# Shaping a nanobody against a Singulisphaera protein

The target is a carboxypeptidase regulatory-like domain-containing protein from Singulisphaera, and the sequence used here may be a single domain of it. The site spans a short acidic helix, nearby strands with hydrophobic side chains, and loops that carry arginines.

Target sequence: MRRYPAFAGALLLPLFTCSCGNGAPRDAAVYPVSGQVVVDGKPAQGVVVRFHLLNQYRDPDVPPPSARTDSSGRFQLKTEAGEPGAPAGQYVATFLWPAAVGGRDRLANAFAEPEESGFVALVEDKAVELPPFVLRMNRKR

Starting nanobody (VHH): EVQLVESGGGLVQTGDSLRLSCAASGSISDFFMTAWFRQAPGKQRELVARVFLDGGIKYADFAKVRFTISRDTAKQTVYLQMSSLRPEDTAVYYCAVLFQGEHYWGQGTQVTVSS

Folding the sequences together gives this model.
């Protein structure tokens, strides 16, 4: 007589469904992350924000969580897969502020690369509202 | 708010070694990037070595073999060990920190290498 919980088998296929080769969900939970970008003392709309994992930004496994700031300079991160937030971890934040669609960075690439931005953020296992990121337009790389 | 104090410069002879120190204080916490730059008379300031936020290190080509950057995060201090010094290493050496999106600079320490 077979005594195997169908569930143990089904649960042992967490990616059960014929998700072979599909972008199966990652194991790490994501937590809501919000913040604000201020440039020269004013909220900045249209800033592209990316959060690069501190321990792998030189060789990332996946594209970083990202967002675009709204009219009050606020953002809410989303993962590449569209999940609201980011996994717990330490991040380097980068910023690009296009002058127009396809336009040059208004920040002159001063904050565009993880090695040069100088902003670190911690995402714990809970929702977080980060302190404002205060950028200066004339900051040199 | 962040203050950087370099020390360890001086007059030495070709082939000597020096250790430069940069102590950071003030309104600073973990997770900052630090670098050493130098400026010789009549020349532009140039990177010597940098420690990135993840602890990775980059050296200028002239420094790769003879200089070593290290960091003591507990003391908030960065070191530049210079060996086999040459007259062309004569410069003012500056410590720099990138913290919360801003660069901070020390006043510099003079290194003079006589032949």
């Amino acid at each position: 007589m077979r005594r195997y919980p169908a569930f143990a088998g089904a649960l042992l296929l967490p990616l059960f469904t014929c998700s072979c080769g599909n972008g199966a969900p990652r194991d790490a939970a994501v937590y809501p992350v919000s913040g604000q970008v201020v440039v020269d003392g004013k909220p900045a709309q249209g800033v592209v924000v990316r959060f690069h994992l501190l321990n792998q930004y030189r060789d990332p496994d996946v594209p970083p969580p990202s967002a675009r700031t709204d009219s009050s300079g606020r953002f809410q991160l989303k993962t590449e897969a569209g999940e609201p937030g980011a996994p717990a971890g330490q991040y380097v934040a980068t910023f690009l502020w296009p002058a127009a669609v396809g336009g040059r960075d208004r920040l002159a690439n001063a904050f565009a690369e993880p090695e040069e931005s100088g902003f670190v953020a911690l995402v714990e296992d809970k929702a977080v509202e980060l302190p404002p990121f205060v950028l200066r337009m004339n900051r040199k790389r | 708010e962040v203050q950087l104090v370099e020390s360890g410069g001086g007059l030495v002879q070709t082939g000597d070694s020096l250790r430069l120190s940069c102590a950071a204080s003030g309104s600073i916490s973990d997770f900052f990037m630090t670098a050493w730059f130098r400026q010789a008379p009549g020349k532009q300031r140039e990177l010597v070595a940098r420690v990135f936020l993840d602890g990775g290190i980059k050296y200028a080509d002239f420094a790769k073999v003879r200089f070593t950057i290290s960091r003591d995060t507990a003391k908030q201090t960065v070191y530049l060990q210079m060996s086999s010094l040459r007259p062309e290493d004569t410069a003012v050496y500056y410590c720099a920190v990138l913290f919360q999106g801003e660069h901070y600079w020390g006043q510099g320490t003079q290194v003079t290498v006589s032949s």

Numbering runs sequentially along each chain, without an antibody scheme. All structures and outcomes here are computed predictions, and none comes from an experiment.

The nanobody starts with all three binding loops engaged. In CDR1, F31 rests against target L54, Q90 and V120, and M33 against target E115 and E116. In CDR2, F52 meets target E115, L53 covers a hydrophobic patch, and D54 pairs with target R58. CDR3 runs past target G118, R136 and R139.

Each variant is built on the baseline, meaning the best design so far, and compared with it.

## CDR3 and the end of the target helix

What does G101P do in the middle of CDR3?

Result: Predicted binding is sharply reduced. Binder G101 makes a main-chain hydrogen bond with the backbone of target G118 and another to target R139. With proline, the nanobody cannot be placed reliably. Proline lacks an amide hydrogen and restricts backbone angles, either of which could upset this arrangement.

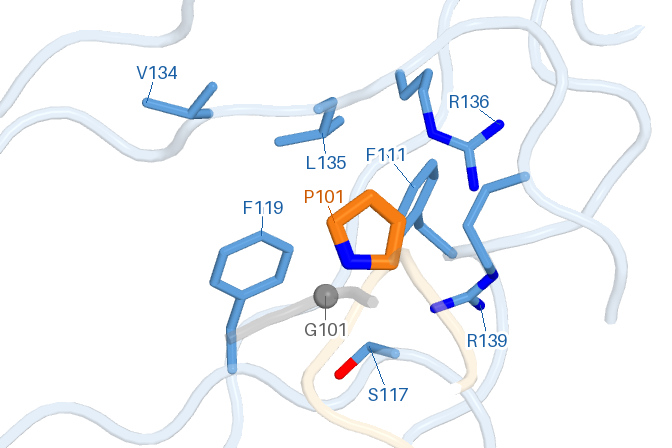
G101P overlaid on the baseline pose near target S117, F119 and R139, with the old residue in gray, the new one in orange and the target in blue. The close-ups each come from a single predicted structure, whose polar contacts are dashed; the text follows the consensus of the predictions, so the two can differ.

How does L98R, a positive charge beside the acidic helix, fare?

Result: The variant comes out far behind in the prediction. Binder L98 lies against target E116 and G118, while the arginine version has no dependable pose. Arginine could in principle pair with the glutamate, but its length or the nearby target R139 may count against it.

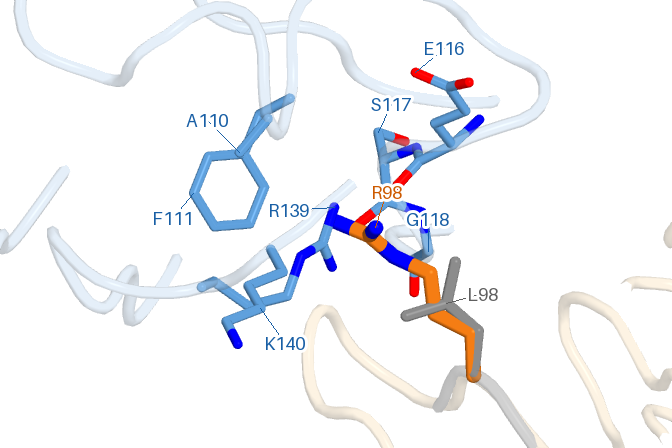
L98R overlaid on the baseline pose, with target E116, G118 and R139.

What happens when F99M trades an aromatic ring for a flexible chain?

Result: Predicted binding is essentially unchanged, and the baseline stays. Both side chains only graze target G118, suggesting that the ring adds little to the interface. Binder M33 loses contact with target E115 and E116, and binder L53 with target V120, at no evident cost.

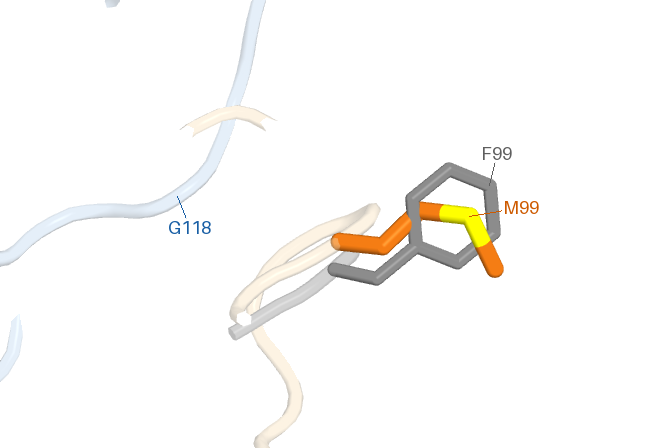
F99M beside target G118.

What is the effect of Q100V, one position along?

Result: The modelled interaction gets much weaker. Binder Q100 hydrogen-bonds to target G118, backbone to backbone, and the valine variant yields no trustworthy complex. Valine has the same backbone groups, but it branches close to the main chain and may favor a different loop shape.

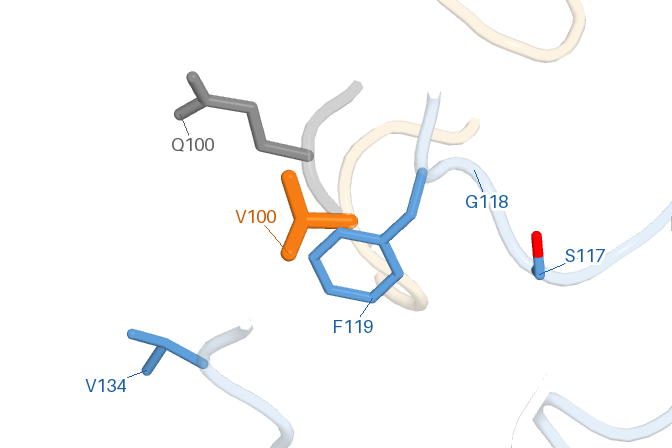
Q100V overlaid on the baseline pose near target S117, G118 and F119.

How do F99T and G101L behave together?

Result: The predicted effect is strongly negative. In the baseline, binder F99 hardly meets the target, while G101 bonds to target G118 and R139. The variant's placement is uncertain. Losing glycine is a plausible cause, although the pair does not separate the two substitutions.

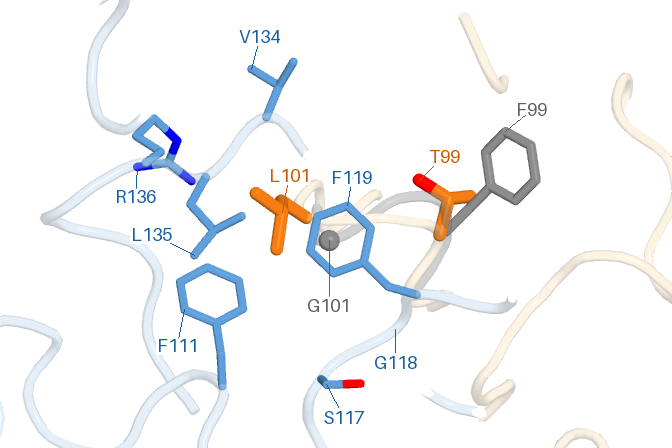
F99T and G101L overlaid on the baseline pose near target G118, F119 and R136.

What about G101D, which puts an acid near the target's arginines?

Result: This variant is predicted to bind far more weakly. No reliable pose emerges to show either the old backbone bonds or a new salt bridge. Any attraction to target R136 or R139 seems insufficient to make up for replacing glycine.

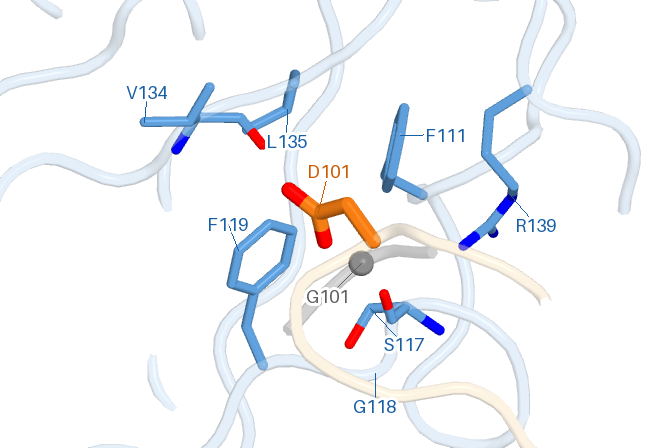
G101D overlaid on the baseline pose, with target G118, F119 and R139.

And how does a polar ring fare in G101H?

Result: Predicted binding is greatly reduced, and the starting design remains the baseline. The hydrogen-bonded arrangement at target G118 and R139 again gives way to an uncertain pose. Since such different replacements all fall behind, binder position 101 probably needs glycine's small size or its unusual backbone freedom.

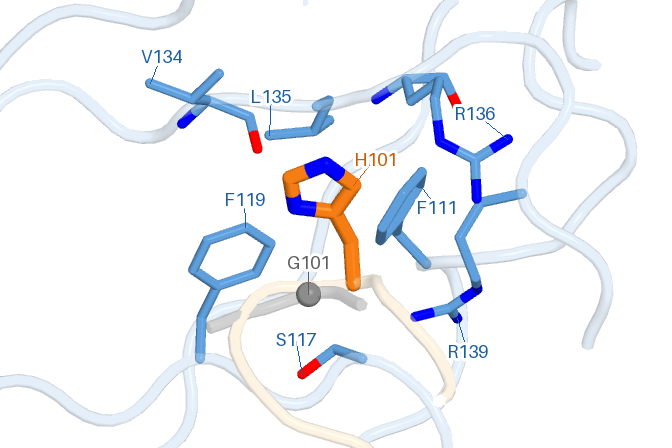
G101H overlaid on the baseline pose near target F111, F119 and R139.

Farther along CDR3, what does the larger ring of H103W do?

Result: Predicted binding is improved, and H103W enters the baseline. Histidine rests against target R139, whereas tryptophan lightly brushes target R139, K140 and R141. Elsewhere, binder R50 gains a hydrogen bond to the backbone of target E115. Because the ring's own contacts are so light, the benefit may come partly from a shift in how the nanobody sits.

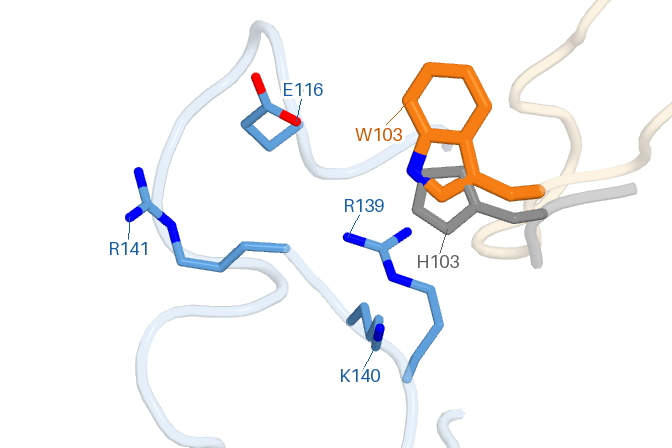
H103W with target E116, R139, K140 and R141.

## CDR1, CDR2 and the edges of the site

What follows when F31R and D54F are made together?

Result: The modelled interaction is much weaker. Binder F31 had touched target L54, Q90 and V120, while binder D54 lay against target Y57 and formed a salt bridge with target R58. The variant has no convincing pose. It puts a charge on a largely hydrophobic patch and removes one from an ion pair, and either could be responsible.

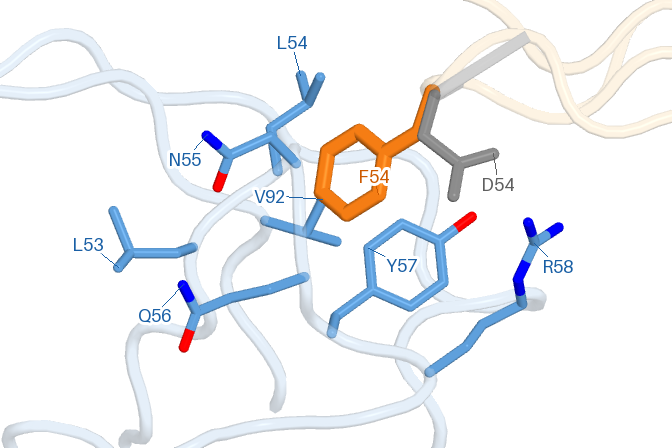
D54F overlaid on the baseline pose near target L54, Y57 and R58.

Does D30S, which removes a charge from CDR1, make a difference?

Result: The variant comes out ahead in the prediction and becomes the baseline. Neither residue holds a lasting contact with the target, but the neighbors rearrange. Binder F32 gains contacts with target V92, E115 and E116, while binder F31 leaves target Q90 and V120 and binder M33 leaves target E115. The effect looks indirect, perhaps through a loop shape that presents F32 to the surface.

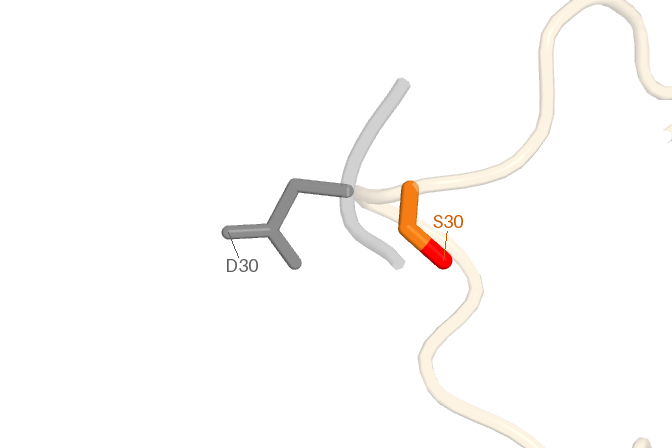
D30S, with no target residue close enough to be drawn.

What comes of pairing G56V in CDR2 with W103Y in CDR3?

Result: The nanobody is predicted to bind more tightly, so both substitutions are carried forward. Binder G56 had no stable contact, and valine now reaches target R58. Binder W103, which in the outgoing baseline hydrogen-bonds to the backbone of target K140, gives way to a tyrosine lying against target R139 and R141. Arginine's long chain and flat charged end offer useful surfaces for such side chains.

Binder R50 also gains a salt bridge with target E116, binder F32 exchanges target E116 and F119 for P114, and binder F52 loses target Y57. Neither substitution can take the credit alone.

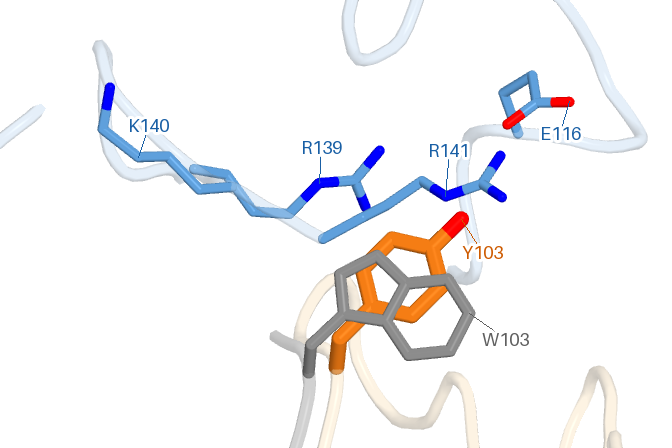
W103Y with target E116, R139, K140 and R141.

## Around the helix glutamates

How does F52R play out opposite target E115?

Result: It falls far behind in the prediction. Binder F52 sits against target R58 and E115. Arginine does form a salt bridge with that glutamate, but the bridges from binder R50 to target E116 and from binder D54 to target R58 disappear. Binder D54 also shifts from target L54 to N55. The new ion pair appears to cost more in disruption than it returns.

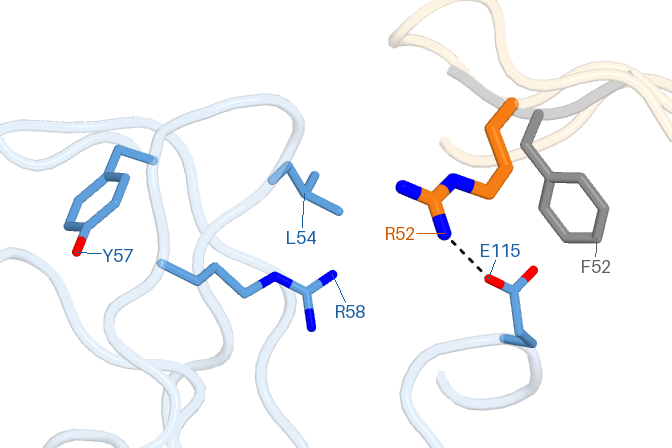
F52R among target L54, Y57, R58 and E115.

Back in CDR1, what does the extra methyl group of S30T change?

Result: The predicted effect is neutral, and serine stays. Neither side chain keeps a contact with the target, consistent with a position where either small polar residue will serve.

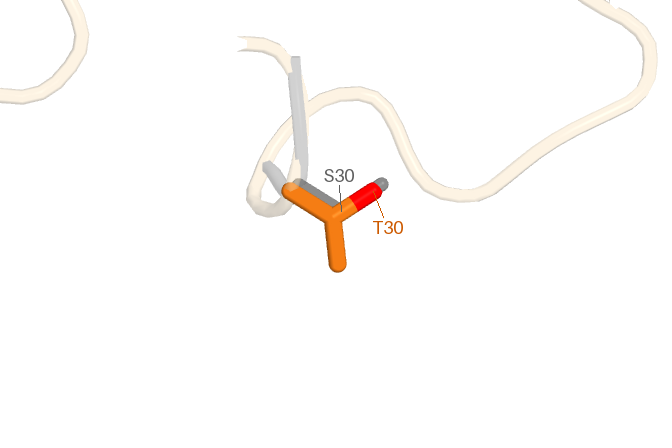
S30T, with no target residue near enough to be shown.

What if S30T is combined with the charge reversal K58E?

Result: Predicted binding is about the same, and neither substitution is kept. Binder position 30 remains out of contact. Binder K58 forms a salt bridge with target E115 but sits near the positive target R58. Glutamate removes both interactions and faces a like charge of its own in target E115, while binder R50 loses its bridge to target E116. Relief of one repulsion may offset these costs, though the contacts do not fully explain the tie.

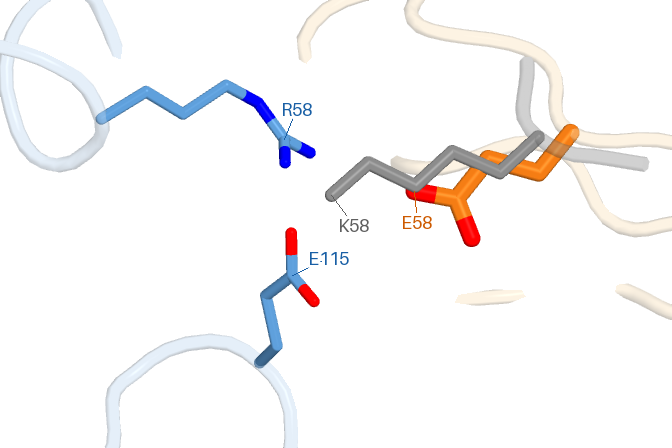
K58E on the binder, with target R58 and E115.

How do two phenylalanines in CDR3, L98F and Y103F, affect the interface?

Result: The modelled interaction gets far weaker, and the baseline stands. Binder L98 now touches only target G118, whereas phenylalanine spreads across target E116, S117, G118 and R139. At binder position 103, the ring keeps target R141 but loses R139. Binder R50 loses its salt bridges to both target E115 and E116. The bulkier residue at 98 may disturb those pairs, but the missing tyrosine hydroxyl could matter too.

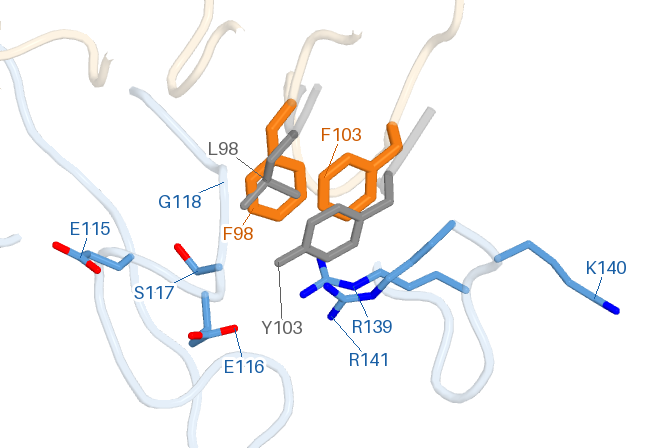
L98F and Y103F with target E115, E116, G118, R139 and R141.

## The whole interface

The best design carries D30S, G56V and H103Y, the last reached by way of tryptophan. It comes out far ahead of the start in the prediction, with a confidently modelled interface.

Final sequence: EVQLVESGGGLVQTGDSLRLSCAASGSISSFFMTAWFRQAPGKQRELVARVFLDGVIKYADFAKVRFTISRDTAKQTVYLQMSSLRPEDTAVYYCAVLFQGEYYWGQGTQVTVSS

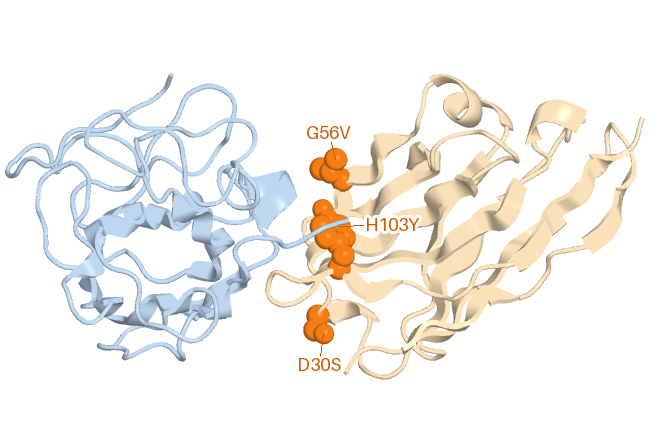
The final complex, with the target in pale blue, the binder in pale orange and the side chains that differ from the start as orange spheres.

In CDR3, the predictions favor backbone hydrogen bonds from Q100 and G101 to target G118, with leucine alongside at 98. Binder E102 supplies an acid for target R136, and aromatic rings suit the target's basic tail: binder Y103 meets R139 and R141, and framework W105 also meets R141.

In the other loops, they favor hydrophobic F32 against target V92, P114 and V120, and L53 against target L54 and V120. Binder R50 provides a positive partner for target E115 and E116, while acidic D54 and nonpolar F52 and V56 surround target R58. A small, neutral polar residue suits binder position 30.

The predictions argue against replacing binder G101, or placing valine at 100 or arginine at 52 or 98. They also disfavor the pairs F31R with D54F and L98F with Y103F. On this surface, a new contact seems worthwhile only when the existing backbone bonds and central salt bridges survive it.